The starting design is an 89-residue minibinder that lies against helices and loops of its target, a MarR family winged helix-turn-helix transcriptional regulator from Nitrobacteraceae. Every structure and every effect on binding described here comes from computation, not from experiment.

Target sequence: MTLDAPIKDDIAFAMEEISRGLRRTFDNRMQSAGLSRTKWRLLVHLQRNNGINQTELARLLELERASVGQAIDDLEKLDLVKREPSPSDRRVWLIRLRPEASVILKRLRREADDVYATMWSGFASTDLVQLQSQLRRLAAQLAAVDREYDGWGDKGLSRAS

Starting binder sequence: NVEGVELVGKNLSPRELNRLIKSMSYVSDPKAKKIMKRIAKKLIKELGLPESETLAMPLIDKKGRYYILLVTSDGRDFIFRVPKKLIEQ

Computed backbone of the complex, before any changes:
């Protein structure tokens, strides 16, 4: 006798598998630019957040500050980024892209577009908009579940997310 | 036309390139880096590559052998072995 899995469980497992597949696929493709995962992710985040401090960059990358520091050192050796002191606190380093990084960023864009050409093949624009909307709703409702659980306990027990 | 510099790889697979980079370090010595960047400019010109769309990465392996990895924005890769005597003299 076989019990059918609820569709909600099936969707949750699919989201996990897709997340892992995206990471593997992009790691394989992006290393063709001659940079490790940490380094190319760092450049992509800087493109969106140029002049961000090293601590905040580590938070966005979900990496230890030391690992990010080493990646920044390597990228400086390649003349792809520079450190500059913050105007508001000279003890804080801001990380900025150098113009030379455009070669890598263009290549990363091409690799991502190649993946998307296959990955999203057959999806209509309306399908993509609907999927985005539903994923945003799921994320918001999961966050609400976390807040509801934390709200019944001691405030000192709440966790940042 | 650059004496002693040898093309040792071209358009490597992502796996091959990752394996190669993991086995090497980026050259940090300013004198060596400057010389290698000058050699890279000559190689870029010899290959007919657009300088503004090509990045040169000076590398050194665990045995002290020097390499230049050229990558282009349109997806081409070239790796050259550079004789130590061109760098350390």
């Amino acid at each position: 006798m076989t019990l059918d899995a609820p569709i909600k469980d099936d969707i949750a497992f699919a989201m996990e598998e897709i997340s892992r597949g995206l990471r593997r696929t992009f790691d394989n493709r992006m290393q063709s630019a001659g940079l490790s995962r940490t380094k190319w992710r760092l450049l992509v985040h800087l493109q969106r957040n140029n002049g961000i401090n090293q601590t905040e960059l580590a938070r966005l990358l979900e990496l230890e500050r030391a690992s990010v520091g080493q990646a920044i050192d390597d990228l400086e050796k390649l003349d792809l980024v520079k450190r500059e002191p913050s105007p508001s606190d000279r003890r804080v380093w801001l990380i900025r892209l150098r113009p030379e990084a455009s070669v890598i960023l263009k290549r990363l864009r091409r690799e991502a577009d190649d993946v998307y050409a296959t990955m999203w093949s057959g999806f209509a624009s309306t399908d993509l908009v609907q999927l985005q909307s539903q994923l945003r709703r799921l994320a918001a409702q999961l966050a609400a579940v976390d807040r509801e659980y934390d709200g019944w306990g001691d405030k000192g027990l709440s966790r940042a997310s | 036309n650059v004496e002693g510099v040898e093309l040792v790889g071209k358009n490597l697979s992502p796996r091959e390139l990752n394996r190669l980079i993991k086995s090497m370090s980026y050259v940090s010595d300013p004198k060596a880096k400057k010389i290698m960047k000058r050699i890279a400019k000559k190689l870029i010109k010899e290959l007919g590559l657009p300088e503004s769309e090509t990045l040169a990465m000076p590398l050194i392996d665990k045995k002290g052998r020097y390499y230049i990895l050229l990558v282009t924005s349109d997806g081409r890769d070239f790796i050259f072995r550079v004789p130590k005597k061109l760098i350390e003299q």

Target residues are always labelled as such; all others belong to the binder. On the binder's second strand, Leu55 and Met57 cover a hydrophobic patch formed by target Leu35, Leu78, Leu80, Val103 and Ile104. The first helix rests near target Gln31, Ser32 and Gly34, while Tyr26, Ser28, Lys33 and Lys37 gather around target Lys77 to Asp79. Glu53 and the stretch from Thr72 to Asp77 face a basic surface made of target Lys106, Arg107 and Arg110. Each variant is built on, and compared with, the current lead, initially this design.

The variant p.Glu53Met/p.Thr72Tyr comes out far behind in the prediction. In the current lead, Glu53 forms a salt bridge with target Lys106, and the Thr72 backbone hydrogen-bonds to target Arg107. Methionine cannot keep that charge pair, and tyrosine adds bulk to the third strand. Either could matter, but the variant cannot be placed reliably on the target, so its contacts are unknown.

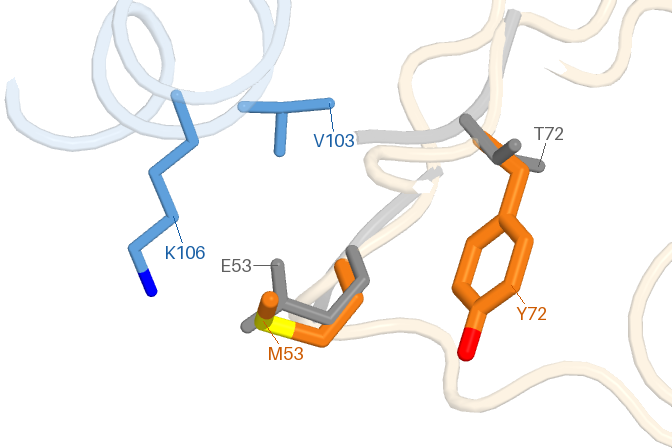
The site of p.Glu53Met/p.Thr72Tyr near target Val103 and Lys106, with old side chains in gray, new ones in orange and target residues in blue. The close-ups each come from a single predicted structure, whose polar contacts are dashed; only those that persist from model to model count as bonds in the text.

With p.Ser28Asp/p.Lys33His, the design falls behind in the prediction. Asp28, in a loop, stays against target Lys77 and adds a salt bridge to it. His33, in the second helix, keeps the hydrogen bond to that residue's backbone but loses lysine's salt bridge with target Asp79. The new charge pair may be worth less than the one that the shorter, mostly neutral histidine gives up.

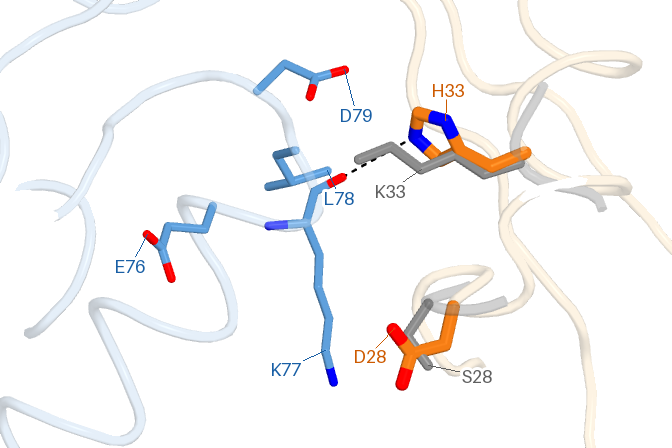
The mutations p.Ser28Asp/p.Lys33His beside target Glu76, Lys77, Leu78 and Asp79.

The prediction puts p.Pro14Asn/p.Glu53Lys far behind the current lead. Pro14 ordinarily rests on target Ser32 from the first helix, and Glu53 pairs with target Lys106. No dependable arrangement of the complex emerges for this variant. Lysine facing lysine is a plausible source of repulsion, although its effect cannot be separated from the loss of the proline.

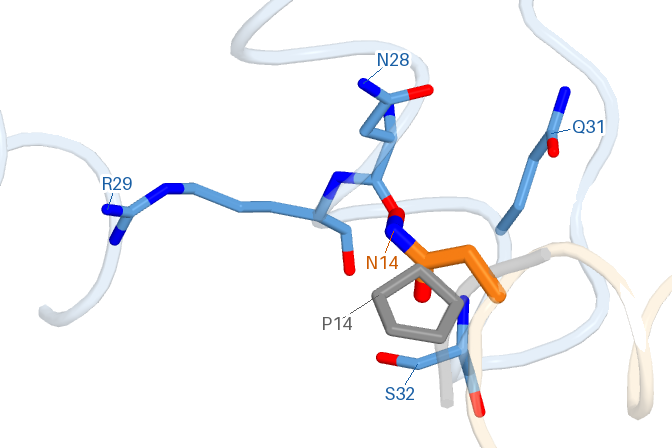
The mutation p.Pro14Asn with target Asn28, Arg29, Gln31 and Ser32.

Next, p.Tyr26Phe/p.Asp77Ser comes out behind in the prediction. Phe26 touches the same residues as the tyrosine: target Lys39, Asp74, Lys77 and Leu78. On the fourth strand, Ser77 loses the aspartate's salt bridge with target Arg107, which gains a hydrogen bond to the Gly75 backbone. The lost charge is the more visible cost, but the missing tyrosine hydroxyl may also count.

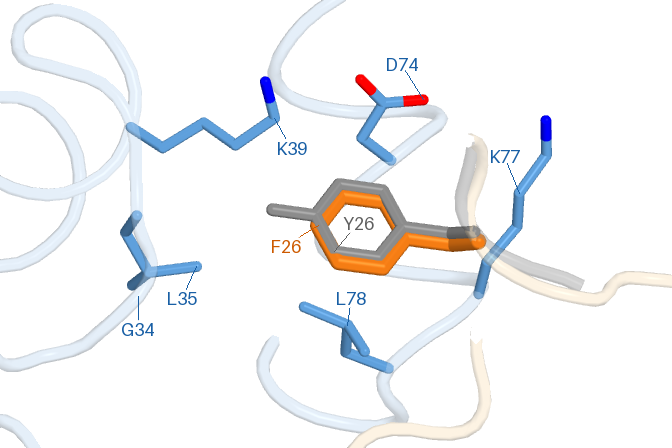
The mutation p.Tyr26Phe among target Leu35, Lys39, Asp74, Lys77 and Leu78.

The pair p.Leu17Phe/p.Lys33Glu lands far behind in the prediction. Leu17 of the current lead fits against target Ser32 and Gly34, and Lys33 pairs with target Asp79. The variant's position is too uncertain to read contacts from. A phenyl ring might crowd the first helix against the target, and glutamate would put a negative charge beside an acidic residue.

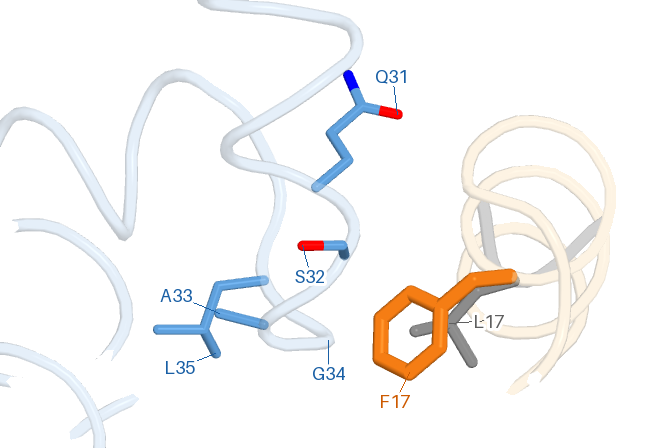
The mutation p.Leu17Phe, overlaid on the current lead's pose, with target Gln31 through Leu35.

For p.Tyr26Trp/p.Ser28Glu, the predicted result is behind the current lead. Trp26 retains only target Leu78 from the tyrosine's neighbours, suggesting that the larger ring fits this site less well. Glu28 gains a salt bridge with target Lys77, as aspartate did earlier, and again the added charge pair is not enough to carry the variant.

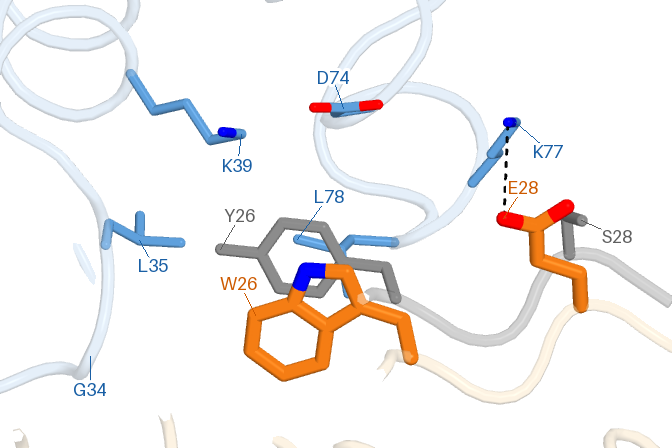
The mutations p.Tyr26Trp/p.Ser28Glu near target Lys39, Asp74, Lys77 and Leu78.

The variant p.Pro14Arg/p.Ile21Gln comes out ahead in the prediction and becomes the current lead. Both positions lie in the first helix. Where proline touched target Ser32, Arg14 lies against target Asn28 and Gln31 and hydrogen-bonds to the backbone of the former. Ile21 only grazed target Gly34, whereas Gln21 settles on it and hydrogen-bonds to the backbone of target Ala33. Long polar side chains seem to suit this accessible main chain, though neither mutation can be credited alone.

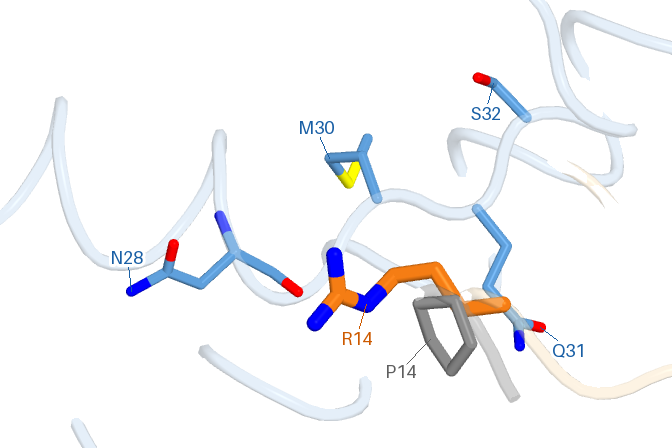
The mutation p.Pro14Arg against target Asn28, Met30, Gln31 and Ser32.

Adding p.Asn1Ser/p.Val71Leu moves the design ahead in the prediction, and both mutations are carried forward. Position 1 makes no lasting contact in either form. On the third strand, Val71 touched target Ala33, while the longer Leu71 lies against target Arg107. Arg14 exchanges target Gln31 for target Ser32 and gains a salt bridge with target Glu111, Leu17 shifts from target Ala33 to target Ser32, and Asp77 loses its bridge to target Arg107. The gain may reflect this wider resettling, but the two mutations are not tested apart.

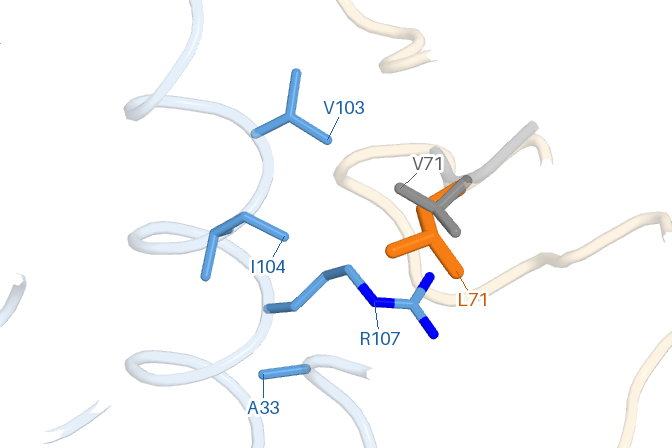
The mutation p.Val71Leu with target Ala33, Val103, Ile104 and Arg107.

With p.Val8Ile/p.Leu20Ile, the prediction is about level with the current lead, which is retained. Neither position 8 in the first strand nor position 20 in the first helix holds a contact with the target, before or after these conservative swaps. The salt bridge from Asp77 to target Arg107 returns without evident benefit.

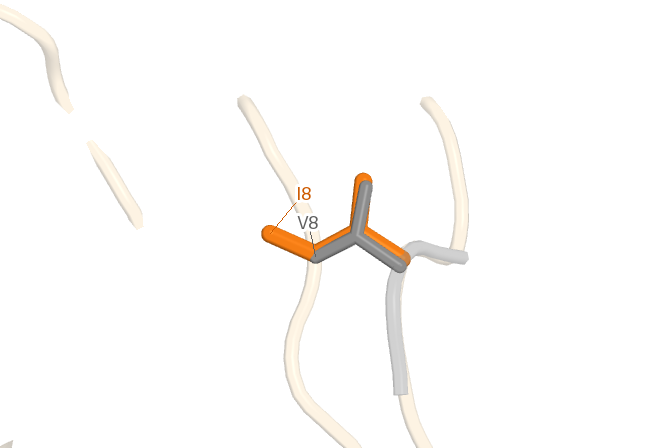
The mutation p.Val8Ile, with no target residue near enough to be drawn.

The combination p.Leu7Gln/p.Leu55Ser drops far behind in the prediction. Leu55 covers target Leu80, Val103 and Ile104, but the small, polar serine reaches only target Val103, probably leaving the hydrophobic patch poorly filled. Position 7 stays off the interface, though glutamine there could disturb the binder's own fold. Gln21 also loses a hydrogen bond, which in the current lead goes to the backbone of target Ser36.

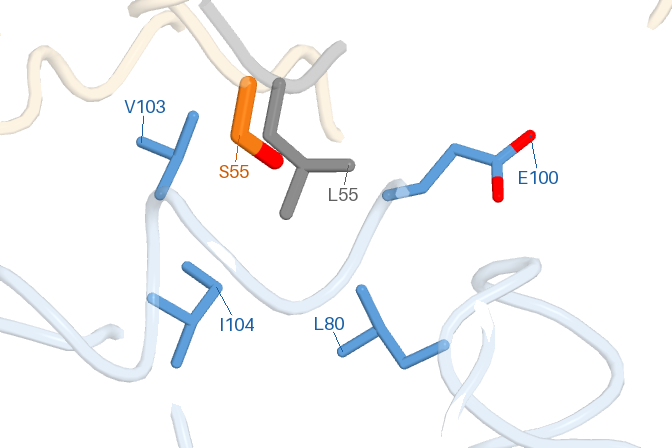
The mutation p.Leu55Ser facing target Leu80, Glu100, Val103 and Ile104.

The prediction places p.Glu53Asp/p.Arg76Ile behind the current lead. Asp53 keeps the loop's salt bridge with target Lys106, and Ile76 keeps the fourth strand's backbone hydrogen bond to target Arg107. Asp77 even regains its bridge to that arginine, so the contacts do not explain the result.

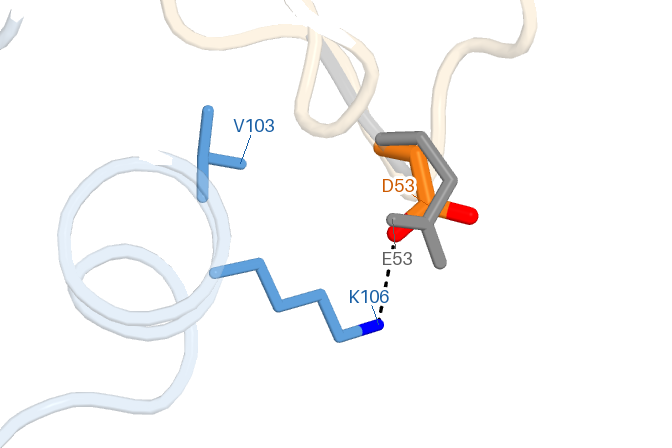
The mutation p.Glu53Asp next to target Val103 and Lys106.

The variant p.Arg14Ile/p.Gly75Ala comes out far behind in the prediction. Ile14 touches target Gln31 and Ser32 but cannot replace arginine's salt bridge with target Glu111. Ala75, like the glycine, hardly meets the target, yet its neighbours Asp74 and Arg76 lose their backbone hydrogen bonds to target Arg110 and Arg107, respectively. Glycine may allow a backbone shape here that even a methyl group disturbs.

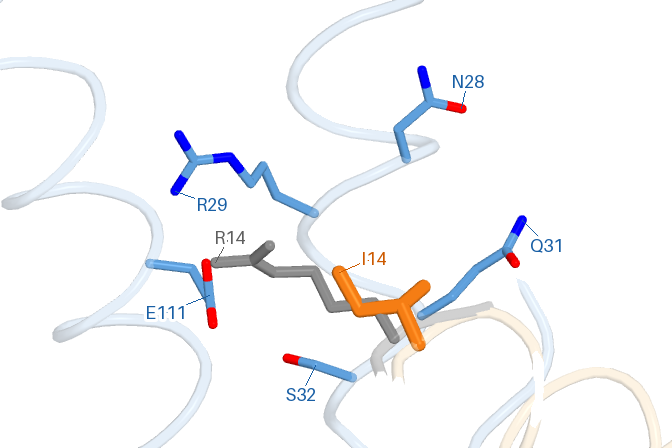
The mutation p.Arg14Ile near target Arg29, Gln31, Ser32 and Glu111.

Introducing p.Leu17Asp/p.Glu53Asp leaves the design far behind in the prediction. Asp17 stays on target Ser32 and adds hydrogen bonds to the backbone of target Ser32 and Gly34, while Asp53 still pairs with target Lys106. Arg14, however, moves to target Asn28 and away from target Arg29, Ser32 and Glu111. That lost salt bridge, and the cost of partly burying a carboxylate, may outweigh the new bonds. The shorter acid at position 53 could also contribute.

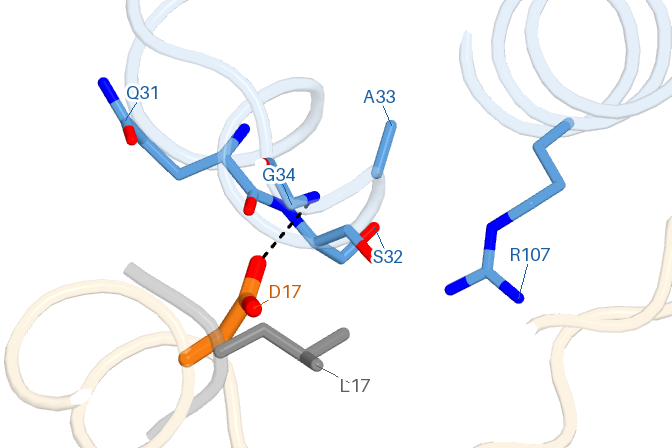
The mutation p.Leu17Asp with target Gln31, Ser32, Ala33, Gly34 and Arg107.

In the prediction, p.Arg14Asp/p.Gly75Leu sits far behind the current lead. Asp14 still touches target Ser32 but brings a like charge close to target Glu111, presumably turning attraction into repulsion. Leu75 gains contact with target Arg107, Arg110 and Glu111, while the backbone hydrogen bond to target Arg110 passes from Asp74 to Ser73. Gln21 also lets go of target Ser36, so the extra contact comes with disruption elsewhere.

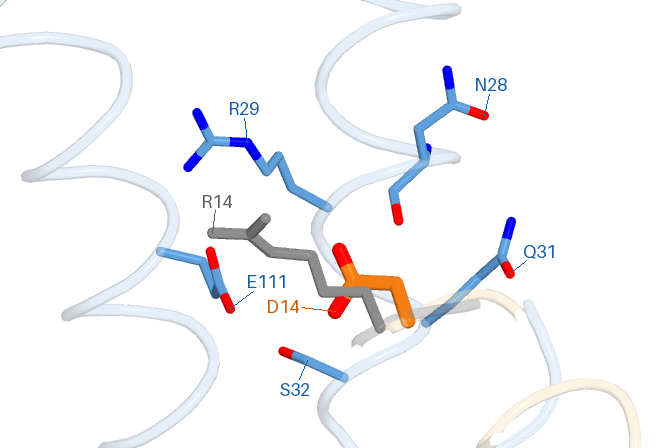
The mutation p.Arg14Asp beside target Asn28, Arg29, Ser32 and Glu111.

The pair p.Gln21Arg/p.Gly75Ser comes out far behind in the prediction. Arg21 covers target Gly34, Leu35 and Ser36 as glutamine does, but without the hydrogen bond to the backbone of target Ser36. Ser75 and the Ser73 backbone both bond to target Arg110, while Asp74 and Arg76 lose their backbone bonds to the target arginines. This again suggests a structural role for glycine, although each replacement comes with a second interface mutation.

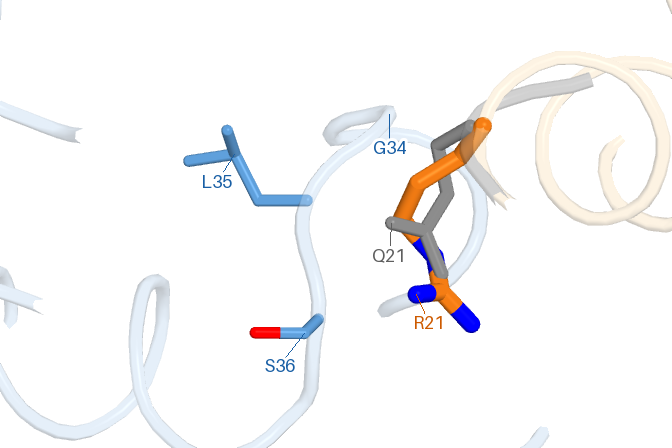
The mutation p.Gln21Arg along target Gly34, Leu35 and Ser36.

With p.Arg14Lys/p.Ser28Asp, the design runs roughly even in the prediction, and the current lead stays. Lys14 preserves the contacts with target Arg29 and Ser32 and the salt bridge with target Glu111, which suggests that a long, positive side chain is what matters there. Asp28 rests on target Lys77 like the serine, this time without forming a salt bridge.

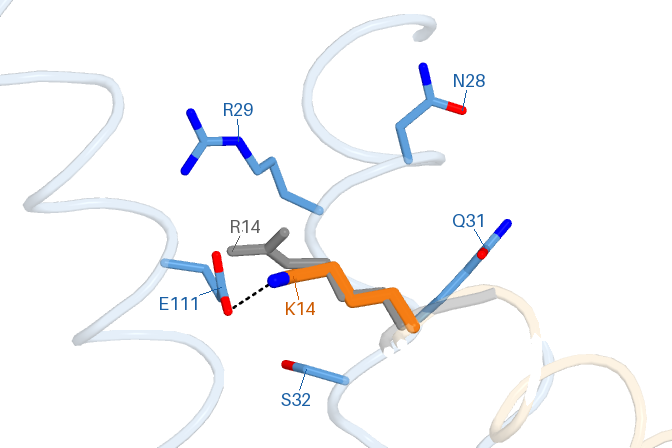
The mutation p.Arg14Lys with target Arg29, Gln31, Ser32 and Glu111.

The variant p.Gln21Ile/p.Ser73Asp falls far behind in the prediction. Back at isoleucine, position 21 touches only target Gly34 and loses its hydrogen bond, and Met57 loses contact with target Leu35. Asp73 keeps the serine's contacts with target Val103 and Lys106 and forms a salt bridge with that lysine, but Glu53 loses its own. The variant appears to swap one charge pair for another while loosening its hold on the target loop.

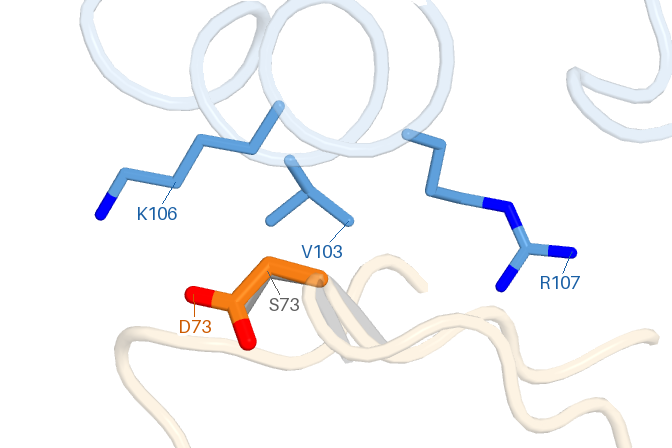
The mutation p.Ser73Asp near target Val103, Lys106 and Arg107.

The best design overall carries p.Asn1Ser/p.Pro14Arg/p.Ile21Gln/p.Val71Leu. It comes out far ahead of the starting design in the prediction, and its interface is modelled with confidence.

Final binder sequence: SVEGVELVGKNLSRRELNRLQKSMSYVSDPKAKKIMKRIAKKLIKELGLPESETLAMPLIDKKGRYYILLLTSDGRDFIFRVPKKLIEQ

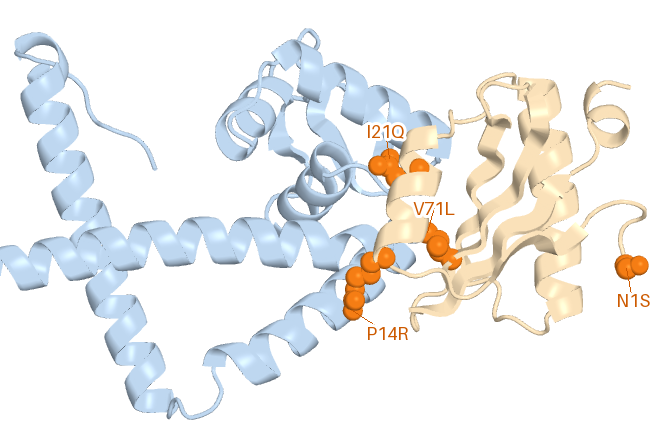
The whole final complex, with the target in pale blue, the binder in pale orange and the side chains that differ from the start as orange spheres.

Against this target, the predictions favor a hydrophobic centre surrounded by well-placed polar groups. Leu55 and Met57 cover the nonpolar patch, with Tyr26 at its edge and Leu71 against target Arg107. In the first helix, they favor arginine or lysine at position 14 to reach target Glu111, leucine at 17, and glutamine at 21 to bond with the target loop's backbone. Around the rim, the favored design keeps Lys33 and Lys37 by target Asp79, Glu53 by target Lys106, and Gly75 between the backbone groups that engage target Arg107 and Arg110.

Because the mutations come in pairs, advice on any single position is an inference, and some contacts, including those of Lys37 and Met57, are never tested directly. With that limit, the predictions argue against acids at 14, 17 or 33, a small polar residue at 55, larger rings at 17, 26 or 72, and any of the replacements tried for Gln21, Glu53 or Gly75. Extra salt bridges or hydrogen bonds offer no assured predicted benefit when established contacts are lost along the way.